Client: The target is an Mce-associated membrane protein from Actinokineospora alba, possibly just one domain of it, and the binder is a 69-residue minibinder.

Target: MQAVAAVALILASWFAIEDIRLRENANAGNRALVDSASTGEVTAQVSQAVRSVFSYDYNRLEQSRAVALQVLSGRAVEQYEQVMGRVAEQAATSKLVVSTSVRSIGLTDLRPDSARALLFIDAQSIRTTDNHRTSTSAGLFVTARRVDGRWKIIDLTPA

Starting design: MPVFYLSKGDSEEEIKEKAKEFIREYPSEENVEFIKEFLKAFLKMRKDIENKEEIVEEIISILKEILES

Structure prediction before any mutation:
Amino acid sequence: MQAVAAVALILASWFAIEDIRLRENANAGNRALVDSASTGEVTAQVSQAVRSVFSYDYNRLEQSRAVALQVLSGRAVEQYEQVMGRVAEQAATSKLVVSTSVRSIGLTDLRPDSARALLFIDAQSIRTTDNHRTSTSAGLFVTARRVDGRWKIIDLTPA
Amino acid sequence: MPVFYLSKGDSEEEIKEKAKEFIREYPSEENVEFIKEFLKAFLKMRKDIENKEEIVEEIISILKEILES
């Protein structure tokens, strides 16, 4: 019936089951001055993580999931698995490939081991049976934490 | 990919100048909207700054003028 906005459905599913209680304002405090090299590392790793979480290939869903799980931690892991449990059947049935890019990223807070960022993303879905394309855009606030030298997403909320 | 960043201690004038530089380098209405949402979130944490909504609207007005010039 409607293959409408499959990308929008996936994004809405993610945010509809999100638990928003989190916030731990770790304040200010002893933030060391952030140099440009640290900013570059965080923005690159957070952007790559978001692309991994919001991209997948119906023909390789377990591989897509494995990649996403490498860049998630904490509550974000459980929410990802619930979302993927809900959307995997539809992605396989409609034979979707979704590719997401980051249009812009900005750090609203950066500390040695945690960061908050705003991202605008574009996701493009291709139904491979007939090459029908749809696209959508979204704004995301991301909370990330550095774990063993790598930045991982611990929370995502709509902007 | 455009990247935007502010330091926690940036003054209002520094914030305005960094936003202008970003839009001069990446001119688009989408990037003006990005800065708007960024500033709303960033300024929530700056208790030392008053009149946050007025500051955001002033900066956005300036950015729109840059975009249109």
């Amino acid at each position: 019936m409607q293959a409408v906005a499959a990308v929008a459905l996936i994004l809405a599913s993610w945010f509809a089951i999100e638990d928003i209680r989190l916030r731990e304002n770790a304040n200010a405090g002893n933030r060391a001055l952030v140099d440009s090299a640290s900013t570059g590392e965080v923005t690159a790793q957070v952007s790559q993580a978001v692309r991994s979480v919001f991209s997948y290939d119906y023909n390789r869903l377990e591989q897509s999931r494995a990649v996403a799980l490498q860049v998630l931690s904490g509550r974000a892991v459980e929410q990802y698995e619930q979302v993927m449990g809900r959307v995997a059947e539809q992605a396989a049935t409609s034979k979707l490939v979704v590719s997401t890019s980051v249009r812009s990223i900005g750090l609203t807070d950066l500390r040695p081991d945690s960061a908050r960022a705003l991202l605008f993303i574009d996701a493009q879905s291709i139904r491979t049976t007939d090459n029908h394309r749809t696209s959508t855009s979204a704004g995301l606030f991301v909370t990330a934490r550095r774990v063993d030298g790598r930045w991982k997403i611990i929370d995502l909320t709509p902007a | 990919m455009p990247v935007f960043y502010l330091s926690k201690g940036d003054s209002e004038e520094e914030i305005k100048e960094k936003a202008k530089e970003f839009i001069r380098e990446y001119p688009s209405e989408e990037n003006v909207e990005f800065i708007k949402e960024f500033l709303k979130a960033f300024l929530k944490m700056r208790k030392d700054i008053e009149n946050k909504e007025e500051i955001v609207e002033e900066i956005i007005s300036i950015l729109k003028e840059i975009l249109e010039s």

How does the binder sit?

Consultant: Its first strand pairs with a target strand, the backbones of binder P2 and F4 hydrogen-bonding to target I105 and, for F4, L107. Binder M1, V3 and Y5 reach toward the target helix bearing T39, T43 and S47. The binder's second helix lays F34, F38, A41 and F42 across the target's sheet, with binder E30 forming a salt bridge to target R103. All structures and binding outcomes here are computed predictions, not measurements.

Client: What happens with M1I, F4W and E33F?

Consultant: The modelled interface deteriorates sharply, with no reliable placement of the binder. At the N-terminus, M1 had rested against target S47, V102 and I105, while F4 paired strands and helical E33 only grazed target F120. The mutations cannot be judged separately, and the starting design stays as the working design.

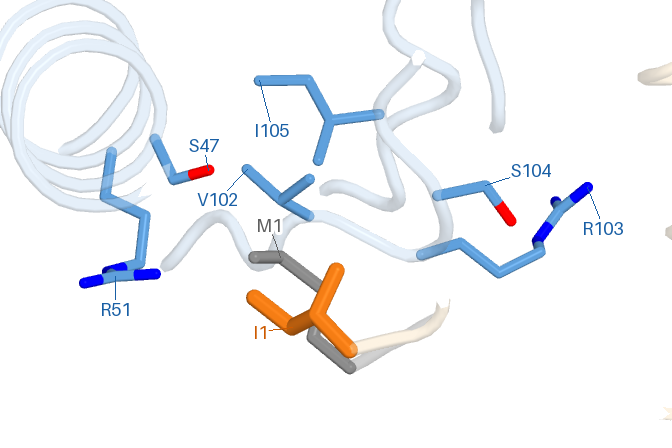
Binder M1I near target S47, V102 and I105, with the old side chain gray, the new one orange and target residues blue. These views use one predicted model apiece and draw its polar contacts as dashes; the text counts only contacts that most of the models share.

Client: And F4Y, K8L and E30V?

Consultant: This design is predicted to bind far more weakly. It removes loop residue K8's potentially repulsive charge near target R31, but also E30's salt bridge, and adds a hydroxyl on the pairing strand. Without a dependable bound model, the cause stays open.

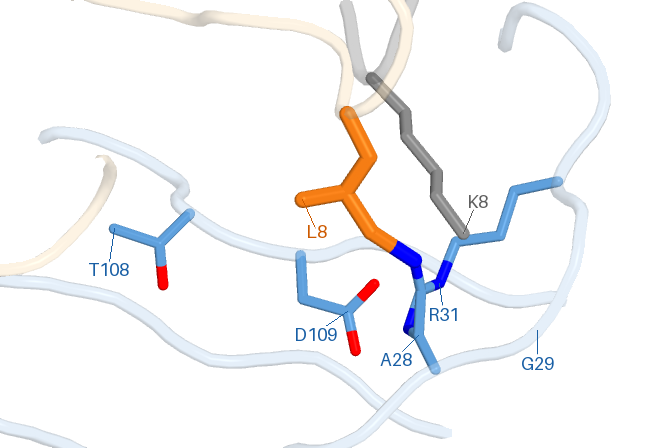
Binder K8L near target R31, T108 and D109.

Client: What about M1H, E33I and F38Q?

Consultant: They are predicted to be strongly deleterious, again leaving the binding position uncertain. F38 had covered target G106, L107 and T108. Polar glutamine may be a poor substitute for that flat ring, though either of the other mutations could contribute.

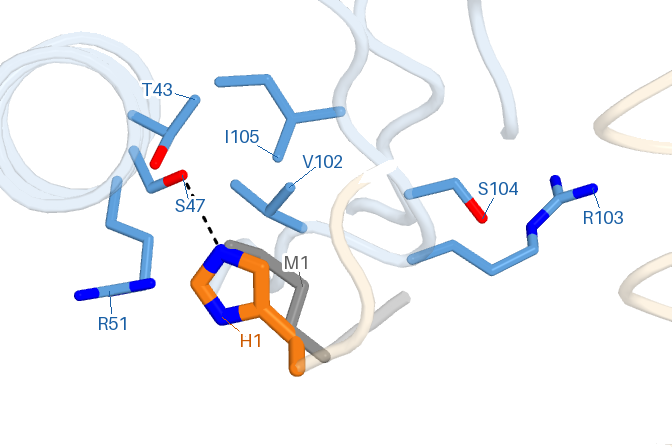
Binder M1H near target S47, V102 and I105.

Client: Suppose F38L is made alone?

Consultant: The modelled interface deteriorates greatly, and no convincing complex emerges. Leucine is still hydrophobic, so I infer that shape matters. Glycine has no side chain, and an aromatic ring can lie broadly over target G106 in a way branched leucine cannot.

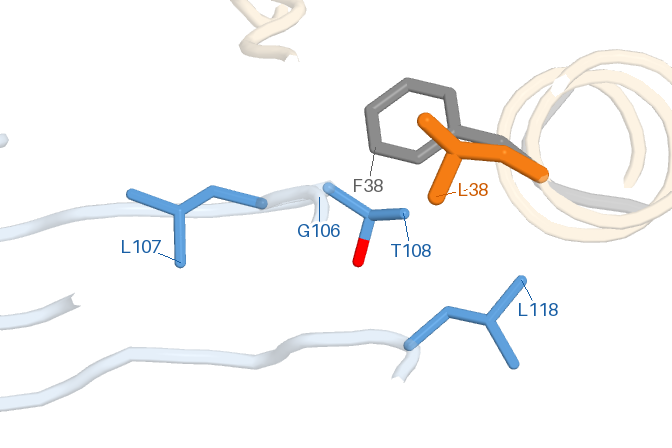
Binder F38L beside target G106, L107, T108 and L118.

Client: How do P2W, F34Q and F42W fare?

Consultant: Binding is predicted to be much weaker, with no trustworthy arrangement to inspect. F34 had spanned target S104 to G106 and L118 to F120, so losing its ring is a plausible cause. However, bulky tryptophans also replace strand residue P2 and helical F42, which touched target T108.

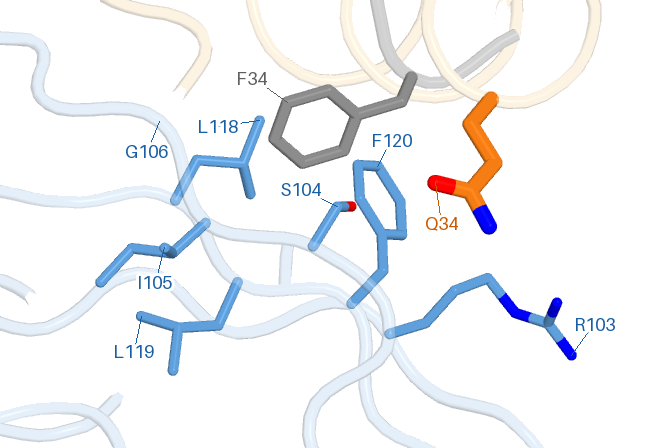
Binder F34Q among target S104, I105, G106, L118 and F120.

Client: What of P2A, E30A and F34R?

Consultant: These are predicted to be highly deleterious, and the binder finds no well-defined position. Arginine brings charge to F34's largely nonpolar site, while alanine at 30 cannot form a salt bridge with target R103. Both designs replacing F34 suggest it matters, but neither isolates it.

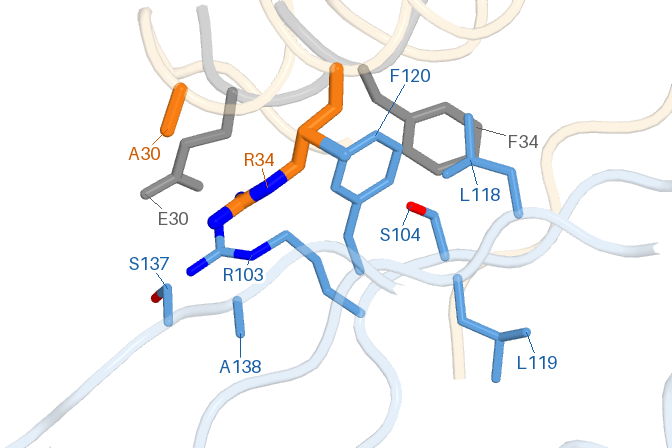
Binder F34R and E30A near target R103, L118 and F120.

Client: What do V3F, F4T and F42H do?

Consultant: The modelled interface deteriorates markedly. The binder shifts and loses E30's salt bridge. F3 keeps valine's contact with target T43 but not I105, T4 preserves the strand pairing, and H42 adds a hydrogen bond to target T108's backbone. That bond apparently cannot offset the altered fit.

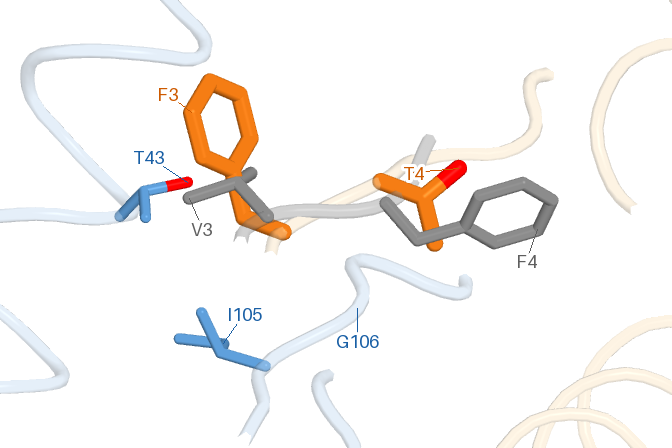
Binder F4T and V3F beside target T43, I105 and G106.

Client: How about M1D, P2L and Y5S?

Consultant: The design is predicted to bind much more weakly. D1 gains a hydrogen bond to target S47 and a salt bridge to R51, and L2 extends the pairing to target R103. But small S5 gives up tyrosine's contacts with target V34, T39 and L107, binder V3 loses its packing, and F4 loses its bond to L107. Those losses probably outweigh the gains, and the starting design remains the working design.

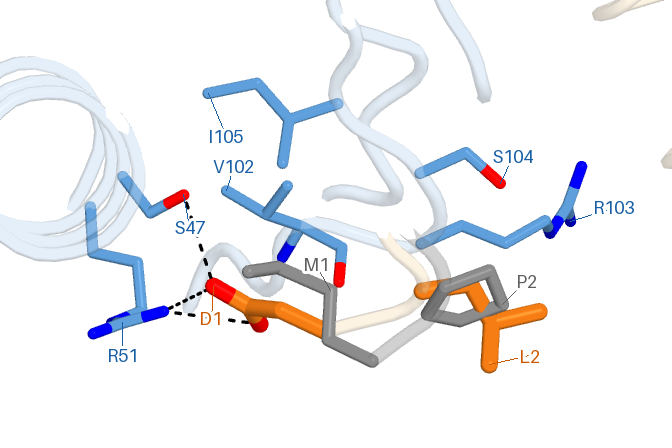
Binder M1D and P2L near target S47, R51, R103 and I105.

Client: And F4L, Y5E and F42M together?

Consultant: They are predicted to be severely deleterious, with no credible binding arrangement. Aromatic rings disappear from the strand, loop and helix at once. Charged glutamate may suit Y5's site beside target V34 and L107 poorly, but its share is unknown.

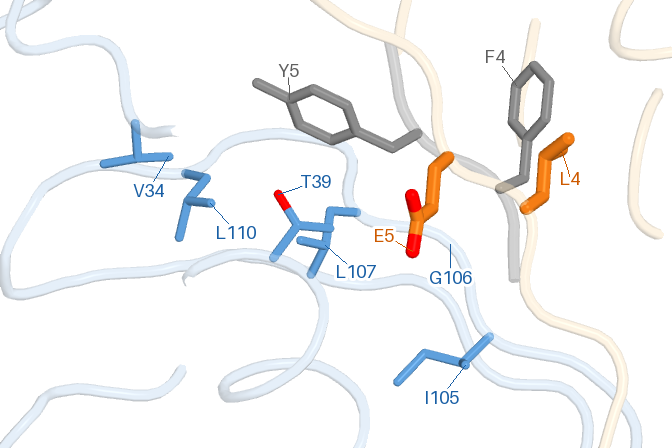
Binder Y5E and F4L near target V34, T39, I105 and L107.

Client: What comes of M1E, E37L and M45Q?

Consultant: The modelled interface improves, and this becomes the working design. E1 keeps methionine's contacts with target V102 and I105 while hydrogen-bonding to S47 and forming a salt bridge with R51. On the helix, L37 sets a nonpolar side chain against target F120, which glutamate only brushed. Q45 trades contact with target D109 for a hydrogen bond to T108's backbone. Any of these could help, and the gain comes despite losing E30's salt bridge and V3's contact with target I105.

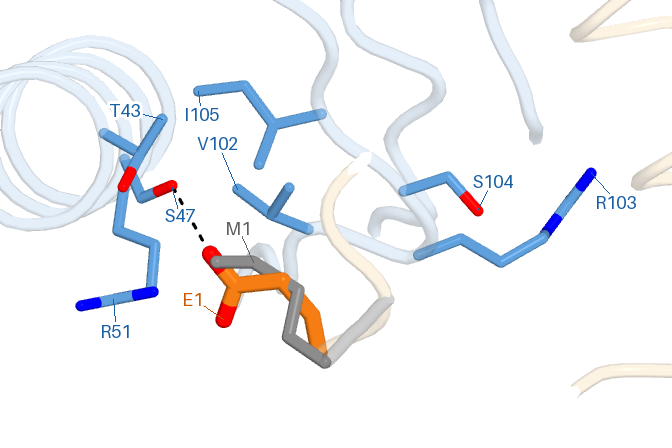
Binder M1E near target S47, R51, V102 and I105.

Client: What does F38L do in this background?

Consultant: It is predicted to be strongly deleterious here too. Leucine touches target G106, T108 and L118 but loses L107, which supports the idea that this site needs the reach of a flat ring.

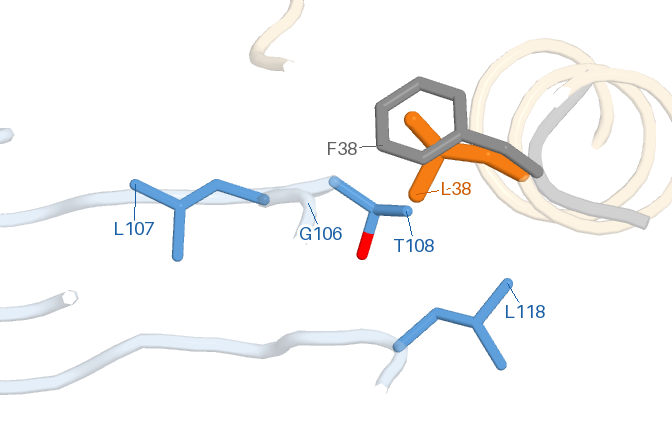
Binder F38L against target G106, L107, T108 and L118.

Client: And shortening the first residue with E1D?

Consultant: That design is predicted to bind more weakly. Aspartate keeps the charge but only skims target R51 and V102, losing the salt bridge, the S47 hydrogen bond and the I105 contact. It reached R51 in an earlier design, but glutamate's extra methylene seems to matter in this one.

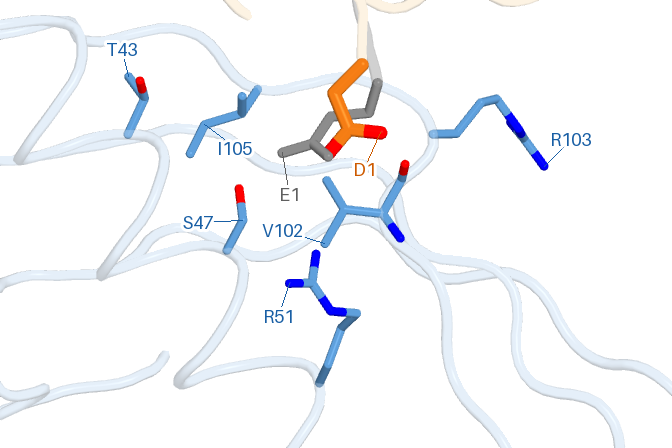
Binder E1D near target S47, R51, V102 and I105.

Client: What about F38Y?

Consultant: It is predicted to be beneficial, and joins the working design. The ring still covers target G106, L107 and T108, and tyrosine adds a hydrogen bond to L107's backbone. Since this is the only mutation, the new hydroxyl is the likely source of the gain.

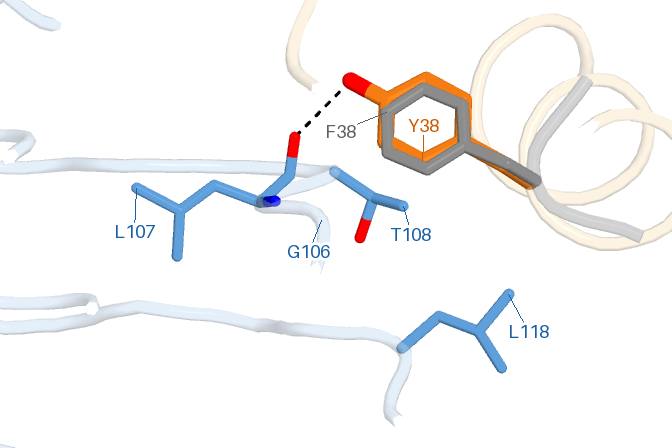
Binder F38Y beside target G106, L107 and T108.

Client: How does K8P fare?

Consultant: It is predicted to be neutral, so the working design keeps K8. That lysine now forms a salt bridge with target D109 but also lies near positively charged R111. Proline gives up both and touches target R31 instead, so the attraction and repulsion may roughly cancel.

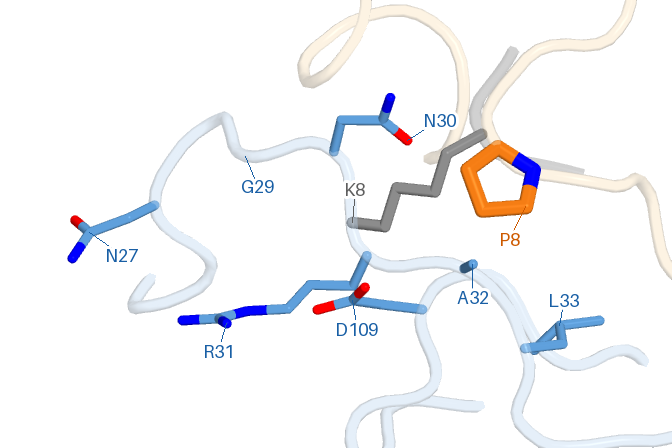
Binder K8P near target R31 and D109.

Client: What happens with E1N, E30F and E33A?

Consultant: The modelled interface deteriorates substantially. Short, uncharged N1 loses glutamate's bonds to target S47 and R51. F30 still touches target R103, but A33 nearly loses the contact E33 now makes with target F120, and binder K8's salt bridge also goes. Given E1D, position 1 probably accounts for some of the drop.

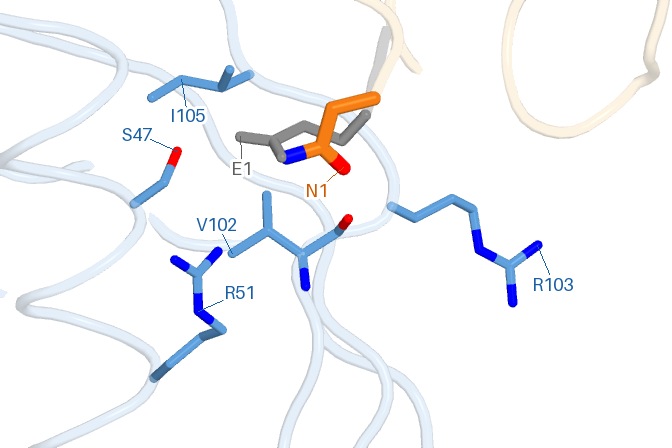
Binder E1N near target S47, R51 and V102.

Client: And P2K, S7P and K8P?

Consultant: This design is predicted to bind more tightly and becomes the working design. Unlike proline, K2 has a backbone NH, and the pairing extends from target I105 to R103. Neither new proline holds a lasting target contact, though they may stiffen the loop. E30 regains its salt bridge, L37 reaches target L118 and A41 reaches target T108, while binder N31 loses its hydrogen bond to target S104. K8P alone was neutral, so the longer pairing is an attractive explanation, but it is not isolated.

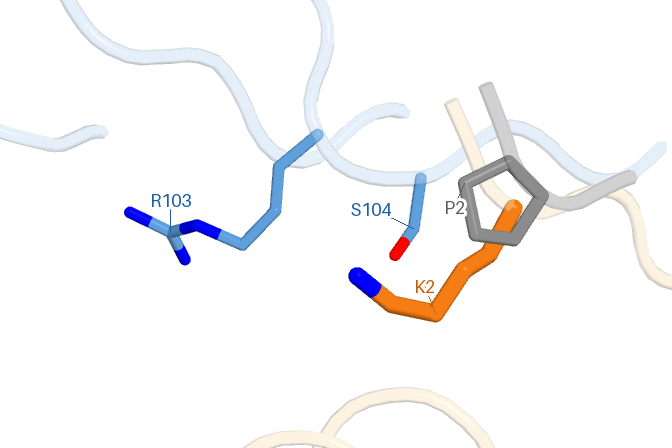
Binder P2K beside target R103 and S104.

Client: What do Y38T, F42K and Q45K bring?

Consultant: They are predicted to be heavily deleterious. T38 touches only target G106, losing the ring's coverage and hydrogen bond. K42 bonds to the backbone of target T108, which F42 was by now just grazing. K45 exchanges glutamine's current contact with target D109 for a salt bridge to target E24, close to like-charged R116. Binder V3 and F34 also shift their contacts. The missing ring is my main suspect, given F38L.

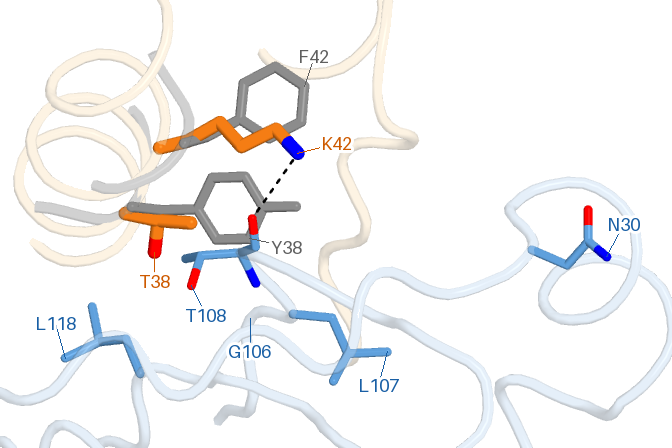
Binder Y38T and F42K near target G106, L107 and T108.

Client: How about P8A, E30D and Y38W?

Consultant: Binding is predicted to be weaker. W38 keeps tyrosine's contacts, including the hydrogen bond, while A8 gains target V34 and F42 regains target T108. D30 keeps the salt bridge but loses packing against target R103 and F120, and L37 loses target L118. Thinner packing may explain it, so tryptophan itself cannot be blamed.

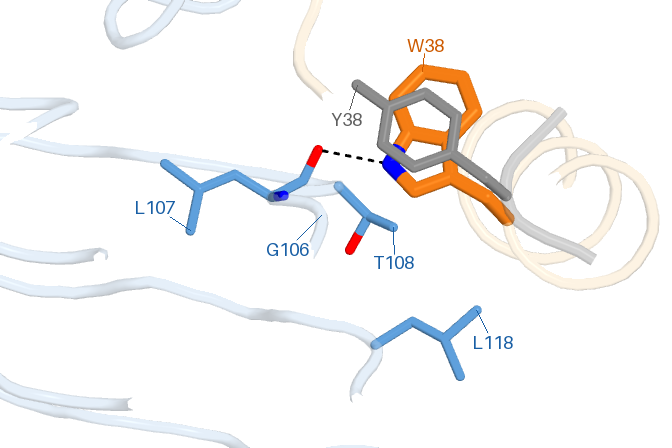
Binder Y38W beside target G106, L107, T108 and L118.

Client: And reversing the charge with E30R?

Consultant: It is predicted to be neutral, and the working design keeps E30. Arginine brings like charge near target R103, but still rests against R103 and F120 and forms a salt bridge with target D122. With oppositely charged partners available, length may matter more here than the sign of the charge.

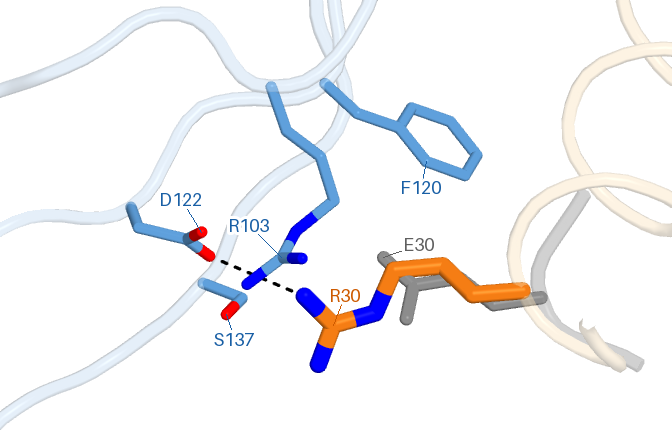
Binder E30R near target R103, F120 and D122.

Client: Which design comes out best overall?

Consultant: The one carrying M1E, P2K, S7P, K8P, E37L, F38Y and M45Q. It is predicted to bind far more tightly than the starting design, with a confidently modelled interface.

Final design: EKVFYLPPGDSEEEIKEKAKEFIREYPSEENVEFIKLYLKAFLKQRKDIENKEEIVEEIISILKEILES

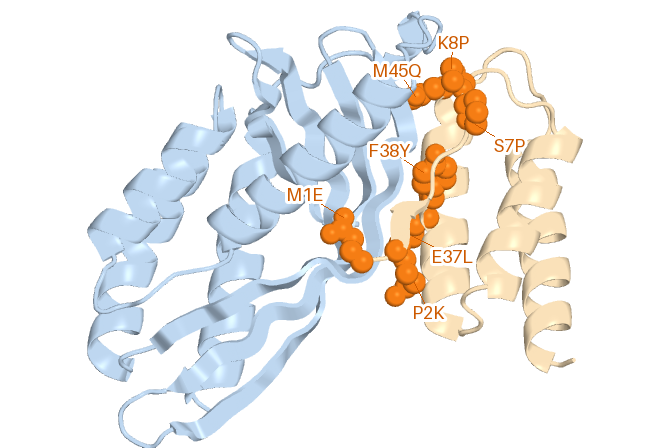
The whole final complex, with the target pale blue, the binder pale orange and side chains differing from the start as orange spheres.

Client: So what does this target want from a binder?

Consultant: The predictions favor a strand paired with target R103 and I105, backed by a helix covering the sheet. The clearest preferences are tyrosine at binder position 38, lying over target G106 and bonding to L107's backbone, and glutamate at position 1, reaching target S47 and R51.

With less certainty, since these positions changed only in combinations, they favor a free backbone NH at binder position 2, V3 and Y5 against the target helix, and F34 and L37 on the nonpolar patch around target L118 and F120. Position 30 accepts either glutamate or arginine, and position 8 tolerates proline.

The things to avoid are a nonaromatic residue at 38, a shorter side chain at 1 and, more tentatively, polar replacements for F34 or Y5. In these models, a new hydrogen bond or salt bridge tends to pay off only when the surrounding packing largely survives.